Mutating a minibinder against the copper chaperone PCu(A)C

The target is the copper chaperone PCu(A)C from Microbulbifer.

Target sequence: MKTVVNKGLIAAALLLATAGVTFAQGTALEIGGFVRETLPGLSTSAAYLELKNHAREGRSLTGVEIAQSAQALASLHTTVERDGISRMRPVEALAIPAGQSVKMAPGGLHVMLEGVKLRAGDNLSLRLLFANGEIREVVLPVRGLQADSEHHHHHQHG

Starting binder sequence: MELVRLRLIVRYPESSREEVRAVVAALERFPGARSAEEEDGDIVYVAIMFDAPAGVPYDFLPLFPEDAAYRLTRVAPGAPLFPADFRDLR

Modelled complex:
């Protein structure tokens, strides 16, 4: 009786603690965004994440992987501007401080995708790697470049 | 969404020409689009002029080679494709 109760209690406590921690961490960092379709003749595109950290601890995004392909590469980049001239630069880590949000946008921070073929209307799954060892998978919609400019059907382009 | 006249100038090594031309071809789908290349040894400049909402060009910039530099300008309809100082882009 003592041995069975002890093993059952330990297993139940471990199961509840694991479940509680997993759910809390999953809801504490909210992740969304979108991916741009690839252009004909190219295998490069960009993804734009929005990361909302509701937790009391900061997170540091250190890597991105494309879940559907081991051969495709994903990496963090930003746009740097000096004297009206812009260039792309790699980013080693992106901090998301406790209680704050980071939103990537065209012209700034982005996830560069290489070795991809993406069509508007598809989805892309990314794995986000954090410095604390956490891995989050997110499914992002693929959006067309020209589709955004044509949502104004009643306004003819100029 | 209001269309504006945009000029994008990109400086890149000749080895990246095919990659850059693919991005330029996508931009040429916008109204009023035209482009030209100017070579200076192993360096190429492309100027692309087109009408789009002001934020749209930023979706294309990550697609250019990492070793490229660029300048995006809102211009008047009569502006030249290559301004006199385009080689100052370094």
């Amino acid at each position: 009786m003592k041995t069975v109760v002890n093993k059952g209690l330990i297993a139940a406590a471990l199961l509840l603690a694991t479940a509680g921690v997993t759910f809390a961490q999953g809801t504490a960092l909210e992740i969304g965004g979108f991916v741009r379709e690839t252009l004909p003749g190219l295998s490069t595109s960009a993804a734009y994440l929005e990361l909302k950290n509701h937790a009391r601890e900061g997170r540091s995004l250190t890597g991105v992987e494309i879940a559907q392909s081991a051969q495709a590469l994903a990496s963090l980049h930003t746009t740097v501007e000096r004297d009206g001239i812009s260039r792309m630069r790699p980013v080693e880590a992106l901090a998301i401080p406790a209680g704050q949000s980071v939103k990537m946008a065209p012209g700034g921070l982005h996830v560069m995708l290489e070795g991809v073929k993406l069509r508007a209307g598809d989805n892309l799954s990314l794995r986000l790697l954090f410095a604390n060892g956490e891995i989050r998978e997110v499914v992002l919609p693929v959006r067309g470049l020209q589709a955004d400019s044509e949502h104004h059907h009643h306004h003819q382009h100029g | 969404m209001e269309l504006v006249r945009l000029r994008l100038i990109v400086r890149y090594p000749e080895s990246s020409r095919e990659e850059v031309r693919a991005v330029v071809a996508a931009l040429e789908r916008f109204p009023g689009a035209r482009s030209a290349e100017e070579e200076d040894g192993d360096i190429v400049y492309v100027a692309i002029m087109f009408d789009a909402p002001a934020g749209v060009p930023y979706d294309f910039l990550p697609l250019f080679p990492e070793d490229a530099a660029y300048r995006l300008t809102r211009v008047a309809p009569g502006a030249p494709l290559f301004p006199a100082d385009f080689r100052d882009l370094r």

Every structure and binding change described here is a computational prediction, not an experimental observation.

1. Problem: Sort the binder mutation Glu66→Pro into one of three bins: stronger binder, weaker binder, or no change. Solution: A weaker binder is predicted. In a binder loop, Glu66 grazes target His77, Met88 and Pro90, whereas proline grazes only Met88. Proline may lack the reach, or it may constrain the loop unhelpfully. The starting design remains the current lead.

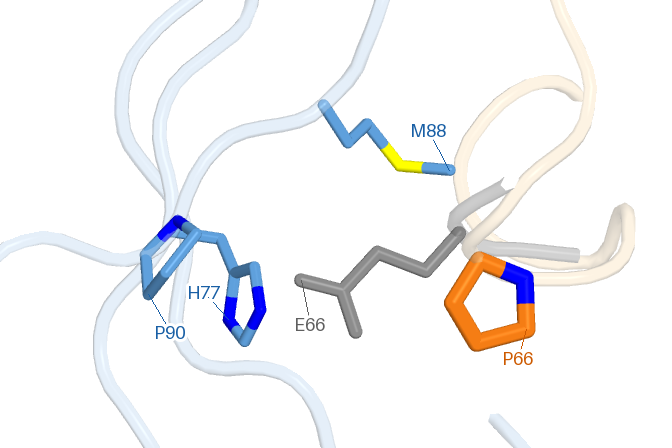
Glu66→Pro, with the old side chain in gray, the new one in orange, and target His77, Met88 and Pro90 in blue. Each close-up shows one of several predicted models, with close polar atoms joined by dashes; a bond that most other predictions lack is treated as absent in the text.

2. Problem: Does Glu19→Trp + Phe60→Val + Ala69→Tyr impair binding to the target? Solution: No; predicted binding is left about intact. On a binder strand, Tyr69 keeps alanine's contact with target Arg87, adds a hydrogen bond to it and reaches target Ile85. In the binder's helices, however, Val60 loses target Leu145 and Trp19 loses a faint touch on target Leu42. The pose shifts, and gains and losses may cancel. None of these mutations is kept.

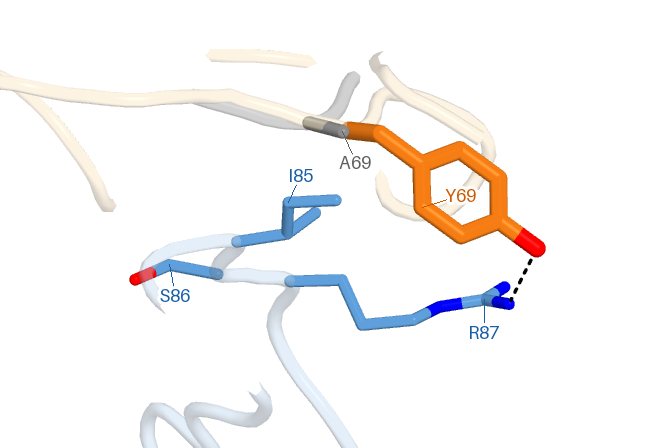
Ala69→Tyr with target Ile85, Ser86 and Arg87.

3. Problem: Predict the outcome of Arg29→Glu on complex formation. Solution: It is predicted to leave complex formation essentially unaffected. Arg29, in the binder's first helix, has no lasting target contact, and glutamate only brushes target Gln146. A charge reversal this peripheral probably has little to act on. The current lead stays.

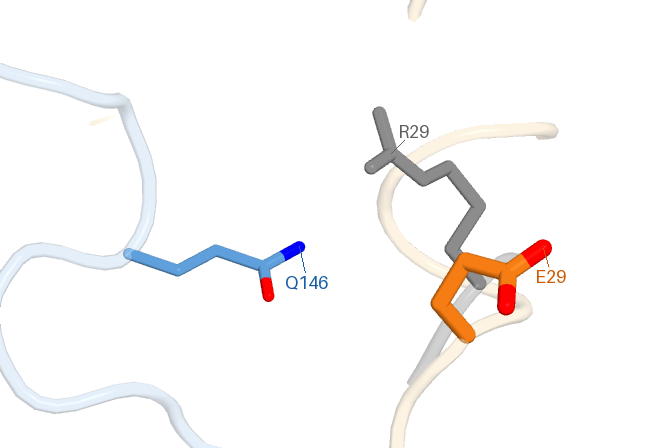
Arg29→Glu with target Gln146.

4. Problem: Does Tyr58→Phe + Asp59→Leu make this binder stickier? Solution: No, it is predicted to be far less sticky. In the binder's second helix, Tyr58 rests on target Pro106 and Gly107, while Asp59 touches Pro106 and forms a salt bridge with target Arg36. The variant cannot be placed reliably on the target and is dropped. Losing the charge pair is a plausible cause, but the tyrosine hydroxyl disappears at the same time.

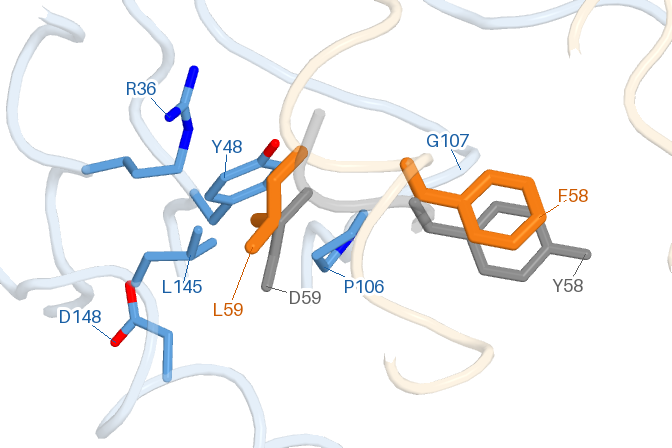
Tyr58→Phe + Asp59→Leu with target residues including Arg36, Pro106 and Gly107.

5. Problem: Suppose Leu3→Phe were introduced. What would happen to binding? Solution: Little change is predicted. Leu3, in a loop near the binder's N-terminus, makes no consistent contact, and phenylalanine merely skims target Asp148. Elsewhere, binder Arg71 gains target Ile85 while binder Asp59 loses target Pro106, apparently an even trade. The mutation is not kept.

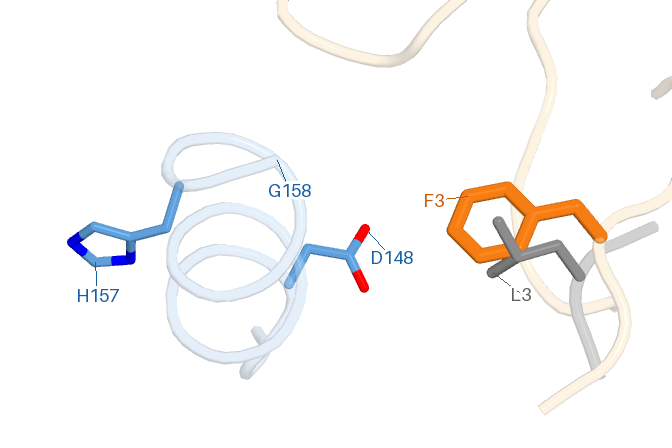
Leu3→Phe with target Asp148, His157 and Gly158.

6. Problem: What happens to binding in the Met1→Tyr + Leu63→Ala variant? Solution: It is predicted to go down. Binder residue 1 exchanges target His152 for Asp148 and Ser149. In the second helix, Leu63 lies against target Leu39 and Ser45, but alanine scarcely reaches target Leu42 and Thr44. The binder moves, and its Pro62 leaves target His110. Lost hydrophobic bulk at 63 may be responsible, although neither mutation is tested alone. Both are dropped.

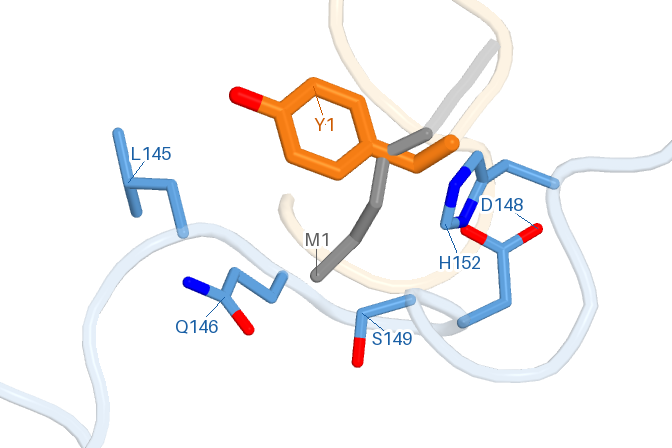
Met1→Tyr, with the old binder laid onto the new pose, and target residues including Asp148, Ser149 and His152.

7. Problem: Is Glu66→Thr a case of stronger binding, weaker binding, or no change? Solution: No appreciable change is predicted. Threonine gives up glutamate's light contacts with target His77, Met88 and Pro90 and settles against target Met112. This suggests that neither charge nor length is essential here, and that the trouble in design 1 is more particular to proline. The current lead keeps Glu66.

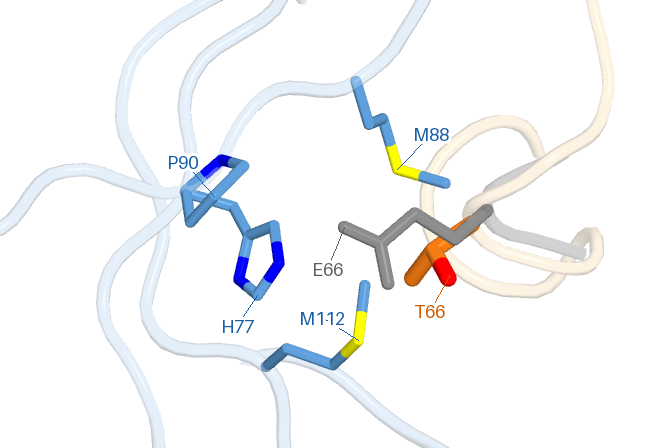
Glu66→Thr with target His77, Met88, Pro90 and Met112.

8. Problem: Does Arg29→Ser + Phe30→Val + Ala68→Met impair binding? Solution: Yes, modelled binding is impaired. Binder positions 29 and 30 lack stable target contacts before and after, and loop position 68 only grazes target Ser86 and Arg87 either way. These local contacts do not explain the result. The effect may be indirect, since the pose changes and binder Tyr58 comes off target Pro106 and Gly107. The current lead stays.

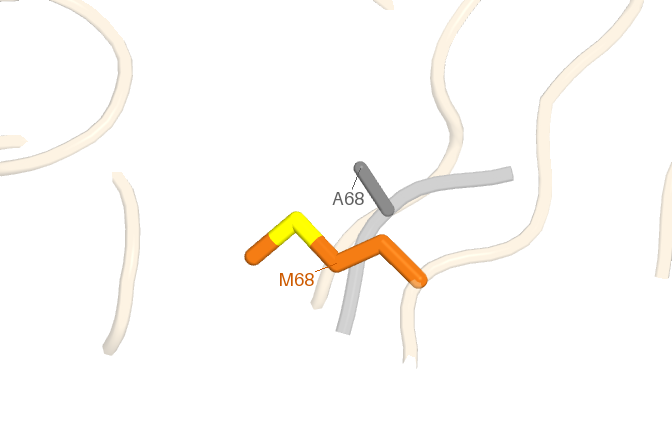
Ala68→Met, with no target residue close enough to draw.

9. Problem: How does Arg71→His + Arg90→Lys affect complex formation? Solution: Complex formation is predicted to be strongly disfavoured. Binder Arg71, on a strand, lightly touches target Asp83, Gly84 and Ile85, and the binder's terminal Arg90 makes a backbone hydrogen bond to target Arg87. No trustworthy pose emerges for the variant. Lysine offers the same backbone, so these contacts hardly explain so large a loss. Neither mutation is kept.

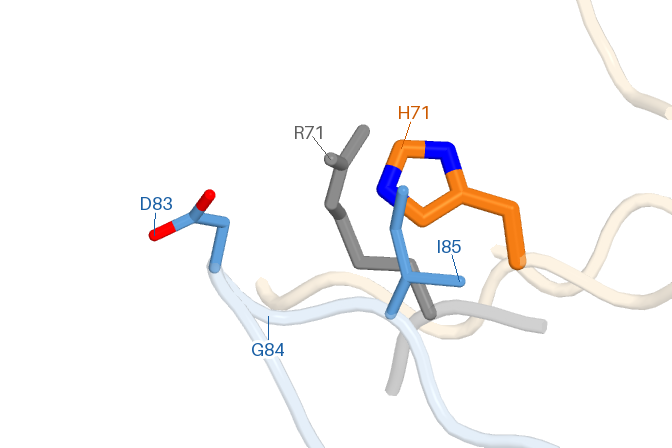
Arg71→His with target Asp83, Gly84 and Ile85.

10. Problem: Does Pro57→Lys make the binder stickier? Solution: Yes, it is predicted to be far stickier. Pro57, in the second helix, has no regular target partner, and lysine only brushes target Pro106. The binder repositions, however: its Ala26 meets target Leu42 in place of its Ala22, and its Arg29 meets target Pro40. Binder Tyr58 leaves target Pro106 and Gly107, and binder Arg11 approaches the like-charged target Arg87. Removing proline's backbone constraint may allow a better overall fit despite those costs. This design becomes the current lead.

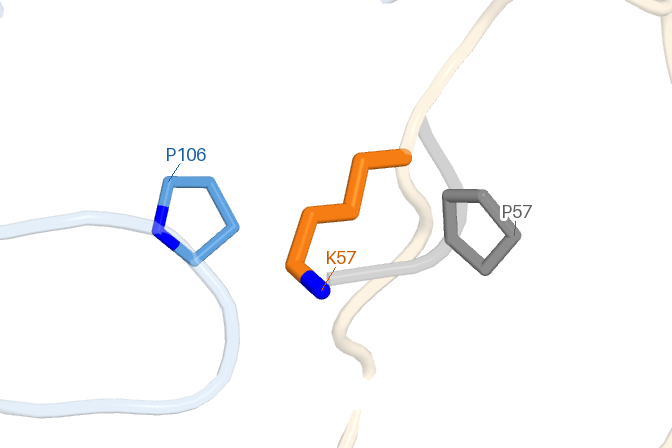
Pro57→Lys with target Pro106.

11. Problem: Suppose Pro53→Arg + Gly55→Gln + Asp59→Leu were introduced. What would happen to binding? Solution: It would be expected to weaken greatly. In a binder loop, Arg53 loses proline's contact with target Gln146, while Gln55 gains target Asp148. In the current lead, Asp59 sits against target Pro106 and Gly107 and hydrogen-bonds to the Gly107 backbone; leucine has only a backbone hydrogen bond to target Arg36. The pose shifts, taking binder Leu61 off target Ser86, Arg87 and Met88. As in design 4, losing aspartate is a suspect, but it is not isolated. The current lead stays.

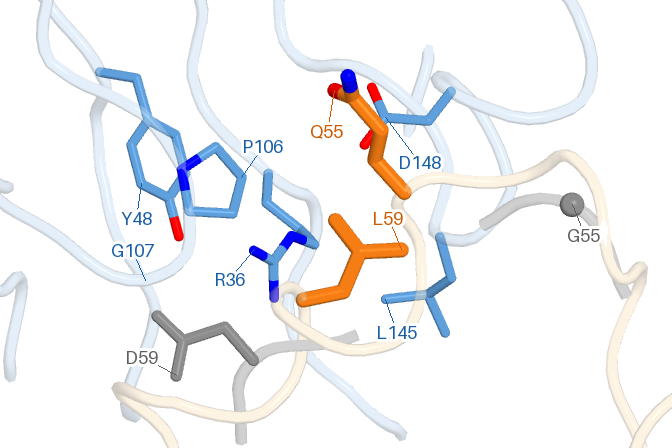
Gly55→Gln + Asp59→Leu with target residues including Arg36, Pro106, Gly107 and Asp148.

12. Problem: What happens to binding in the Ala26→Leu + Arg90→Gln variant? Solution: Predicted binding goes down sharply. Ala26, in the first helix, nestles against target Leu39 and Leu42, and binder Arg90 has its backbone hydrogen bond to target Arg87. The variant finds no dependable placement and is dropped. Leucine may overfill a space suited to alanine, but design 9 also replaces Arg90 and fares badly, so either mutation could be responsible.

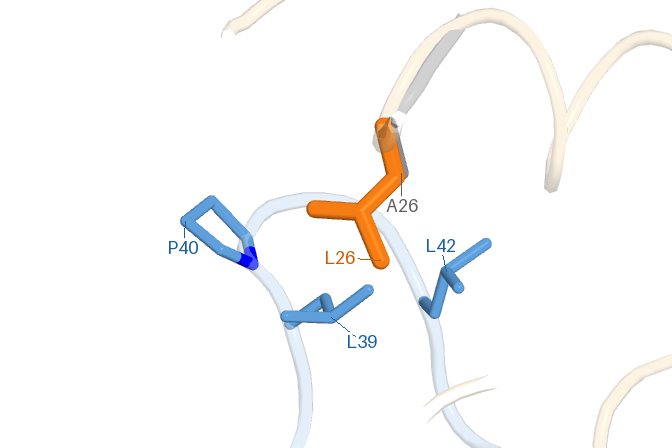
Ala26→Leu, with the variant laid onto the earlier design's pose, and target Leu39, Pro40 and Leu42.

13. Problem: Which bin fits Leu61→Ile: stronger binder, weaker binder, or no change? Solution: Weaker binder, by prediction. Leu61, in the second helix, lies across target Ser86, Arg87 and Met88. Isoleucine keeps these and adds target Thr79, but binder Arg71 loses target Ile85. Branching closer to the backbone may subtly alter the fit in this setting, so an added contact need not help. The current lead keeps leucine.

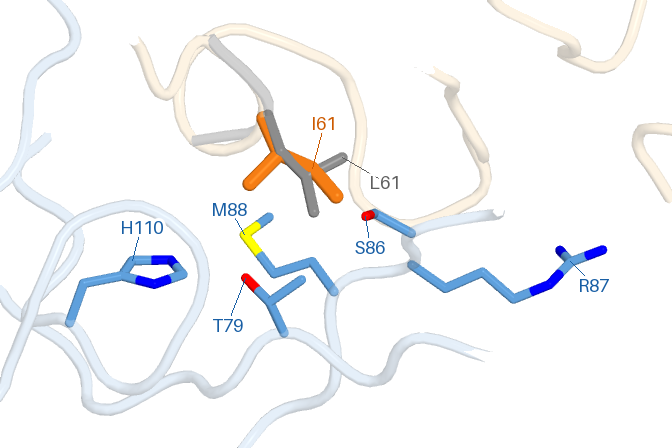
Leu61→Ile with target Thr79, Ser86, Arg87, Met88 and His110.

14. Problem: Does Leu61→Phe + Pro62→Arg impair binding? Solution: Yes, computed binding is severely impaired. Phe61 abandons target Ser86, Arg87 and Met88 for Thr79, Gly107 and His110. Its helix neighbour Pro62 fits against target Ala46 and His110, whereas arginine contacts target Ser45 and Ala46 and brings positive charge near target Arg36. Binder Asp59 also swaps its hydrogen bond from target Gly107 to Tyr48. Repulsion and added bulk may both contribute. Neither mutation is kept.

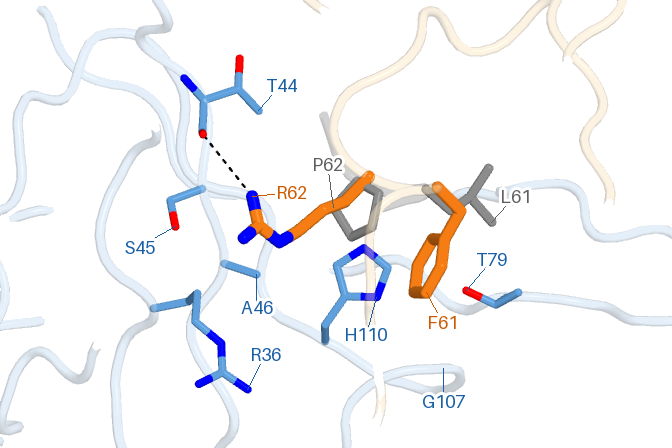
Leu61→Phe + Pro62→Arg with target residues including Arg36, Ala46, Thr79 and His110.

15. Problem: Predict the effect of Leu61→Val on complex formation. Solution: Complex formation is predicted to be disfavoured. Valine holds target Met88 and gains Thr79 but lets go of Ser86 and Arg87, and binder Asp59 loses its packing against target Gly107. Isoleucine also fares worse despite matching leucine's size, so the branching it shares with valine may matter more than volume. The current lead stays.

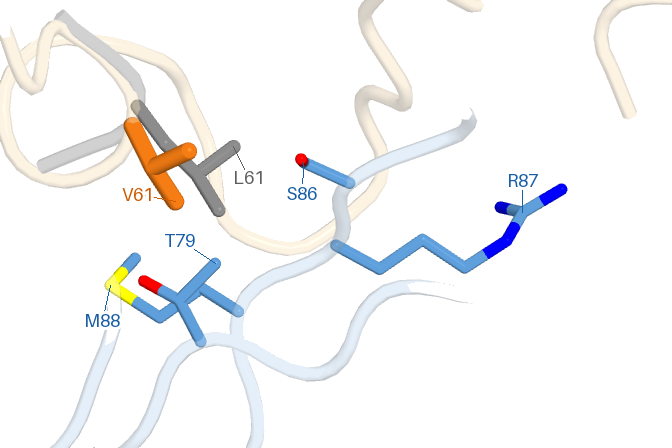
Leu61→Val with target Thr79, Ser86, Arg87 and Met88.

16. Problem: Does Ala22→Arg + Leu89→Phe make the binder stickier? Solution: Yes, it is modelled as stickier. Position 22, in the first helix, just grazes target Leu42 with either side chain. In the binder's tail, Phe89 keeps leucine's contact with target Ile85 and makes a backbone hydrogen bond to target Arg87, while binder Arg90 loses its own. The tail may sit better, but neither mutation can be credited alone. Both enter the current lead.

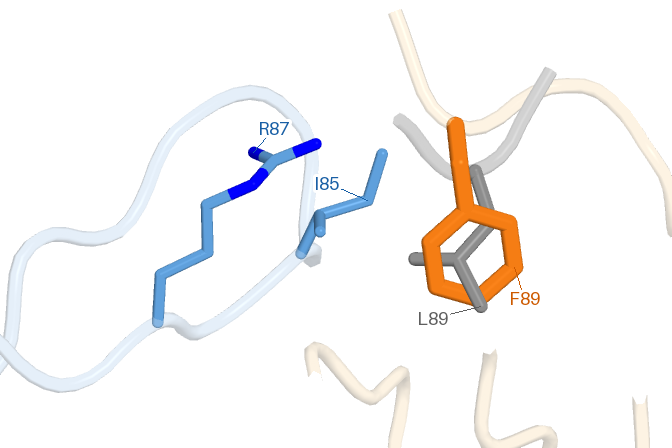
Leu89→Phe with target Ile85 and Arg87.

17. Problem: Suppose Leu61→Ile + Tyr70→Ile + Phe89→Val were introduced. What would happen to binding? Solution: It would be expected to improve. Ile61 keeps target Ser86 but releases Arg87 and Met88. On the strand, Ile70 loses tyrosine's packing against target Ser86 while preserving the hydrogen bond between their backbones. Val89 only skims target Ile85 and loses the bond to Arg87. Elsewhere, binder Phe30 gains target Leu39 and binder Tyr58 regains target Pro106 and Gly107, though other contacts go, including the hydrogen bond from binder Asp59 to Gly107. Smaller side chains at 70 and 89 may let the binder settle differently and accommodate the isoleucine that is unfavourable in design 13. All three mutations are kept.

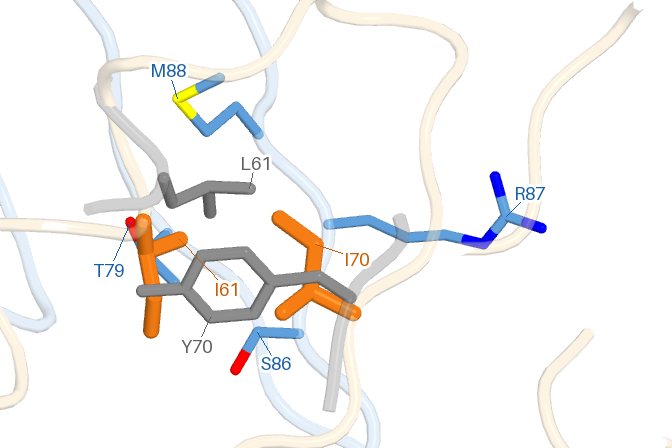
Leu61→Ile + Tyr70→Ile with target Thr79, Ser86, Arg87 and Met88.

Design 17 is the best overall and is predicted to bind far better than the start. It carries Ala22→Arg + Pro57→Lys + Leu61→Ile + Tyr70→Ile + Leu89→Val.

Final sequence: MELVRLRLIVRYPESSREEVRRVVAALERFPGARSAEEEDGDIVYVAIMFDAPAGVKYDFIPLFPEDAAIRLTRVAPGAPLFPADFRDVR

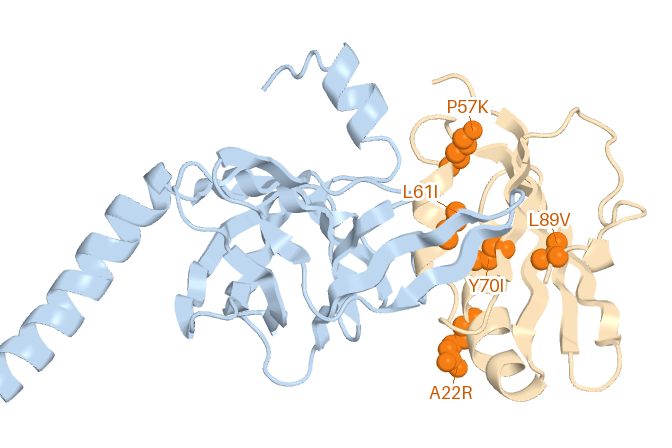
The final complex, with the target in pale blue, the binder in pale orange, and side chains that differ from the start as orange spheres.

What does this target want from a binder? The predictions favour mostly nonpolar contacts along the target loop bearing Leu39, Pro40 and Leu42, supplied by binder Ala26, Arg29, Phe30 and Leu63. In the binder's second helix they favour lysine over proline at 57, the only improvement traced to a single mutation. The best design follows it with aromatic Tyr58 against target Pro106 and Gly107, acidic Asp59 paired with target Arg36, hydrophobic Phe60 on target Leu145, and compact Pro62 against target His110 and Met112. Binder Glu66 hydrogen-bonds to target His77, although threonine serves about as well in the starting design.

Along the target strand from Ile85 to Met88, the predictions favour backbone hydrogen bonds, from binder position 70 to Ser86 and from the binder's tail to Arg87. Aromatic rings at binder positions 70 and 89 appear dispensable. Position 61 suits an aliphatic side chain, with leucine or isoleucine preferred according to the rest of the sequence.

The predictions argue against proline at binder position 66 and valine at 61. Less certainly, because these mutations come in combinations, they discourage removing the acid at 59, enlarging Ala26, shrinking Leu63, replacing Arg90, or placing a positive charge at 62 beside target Arg36.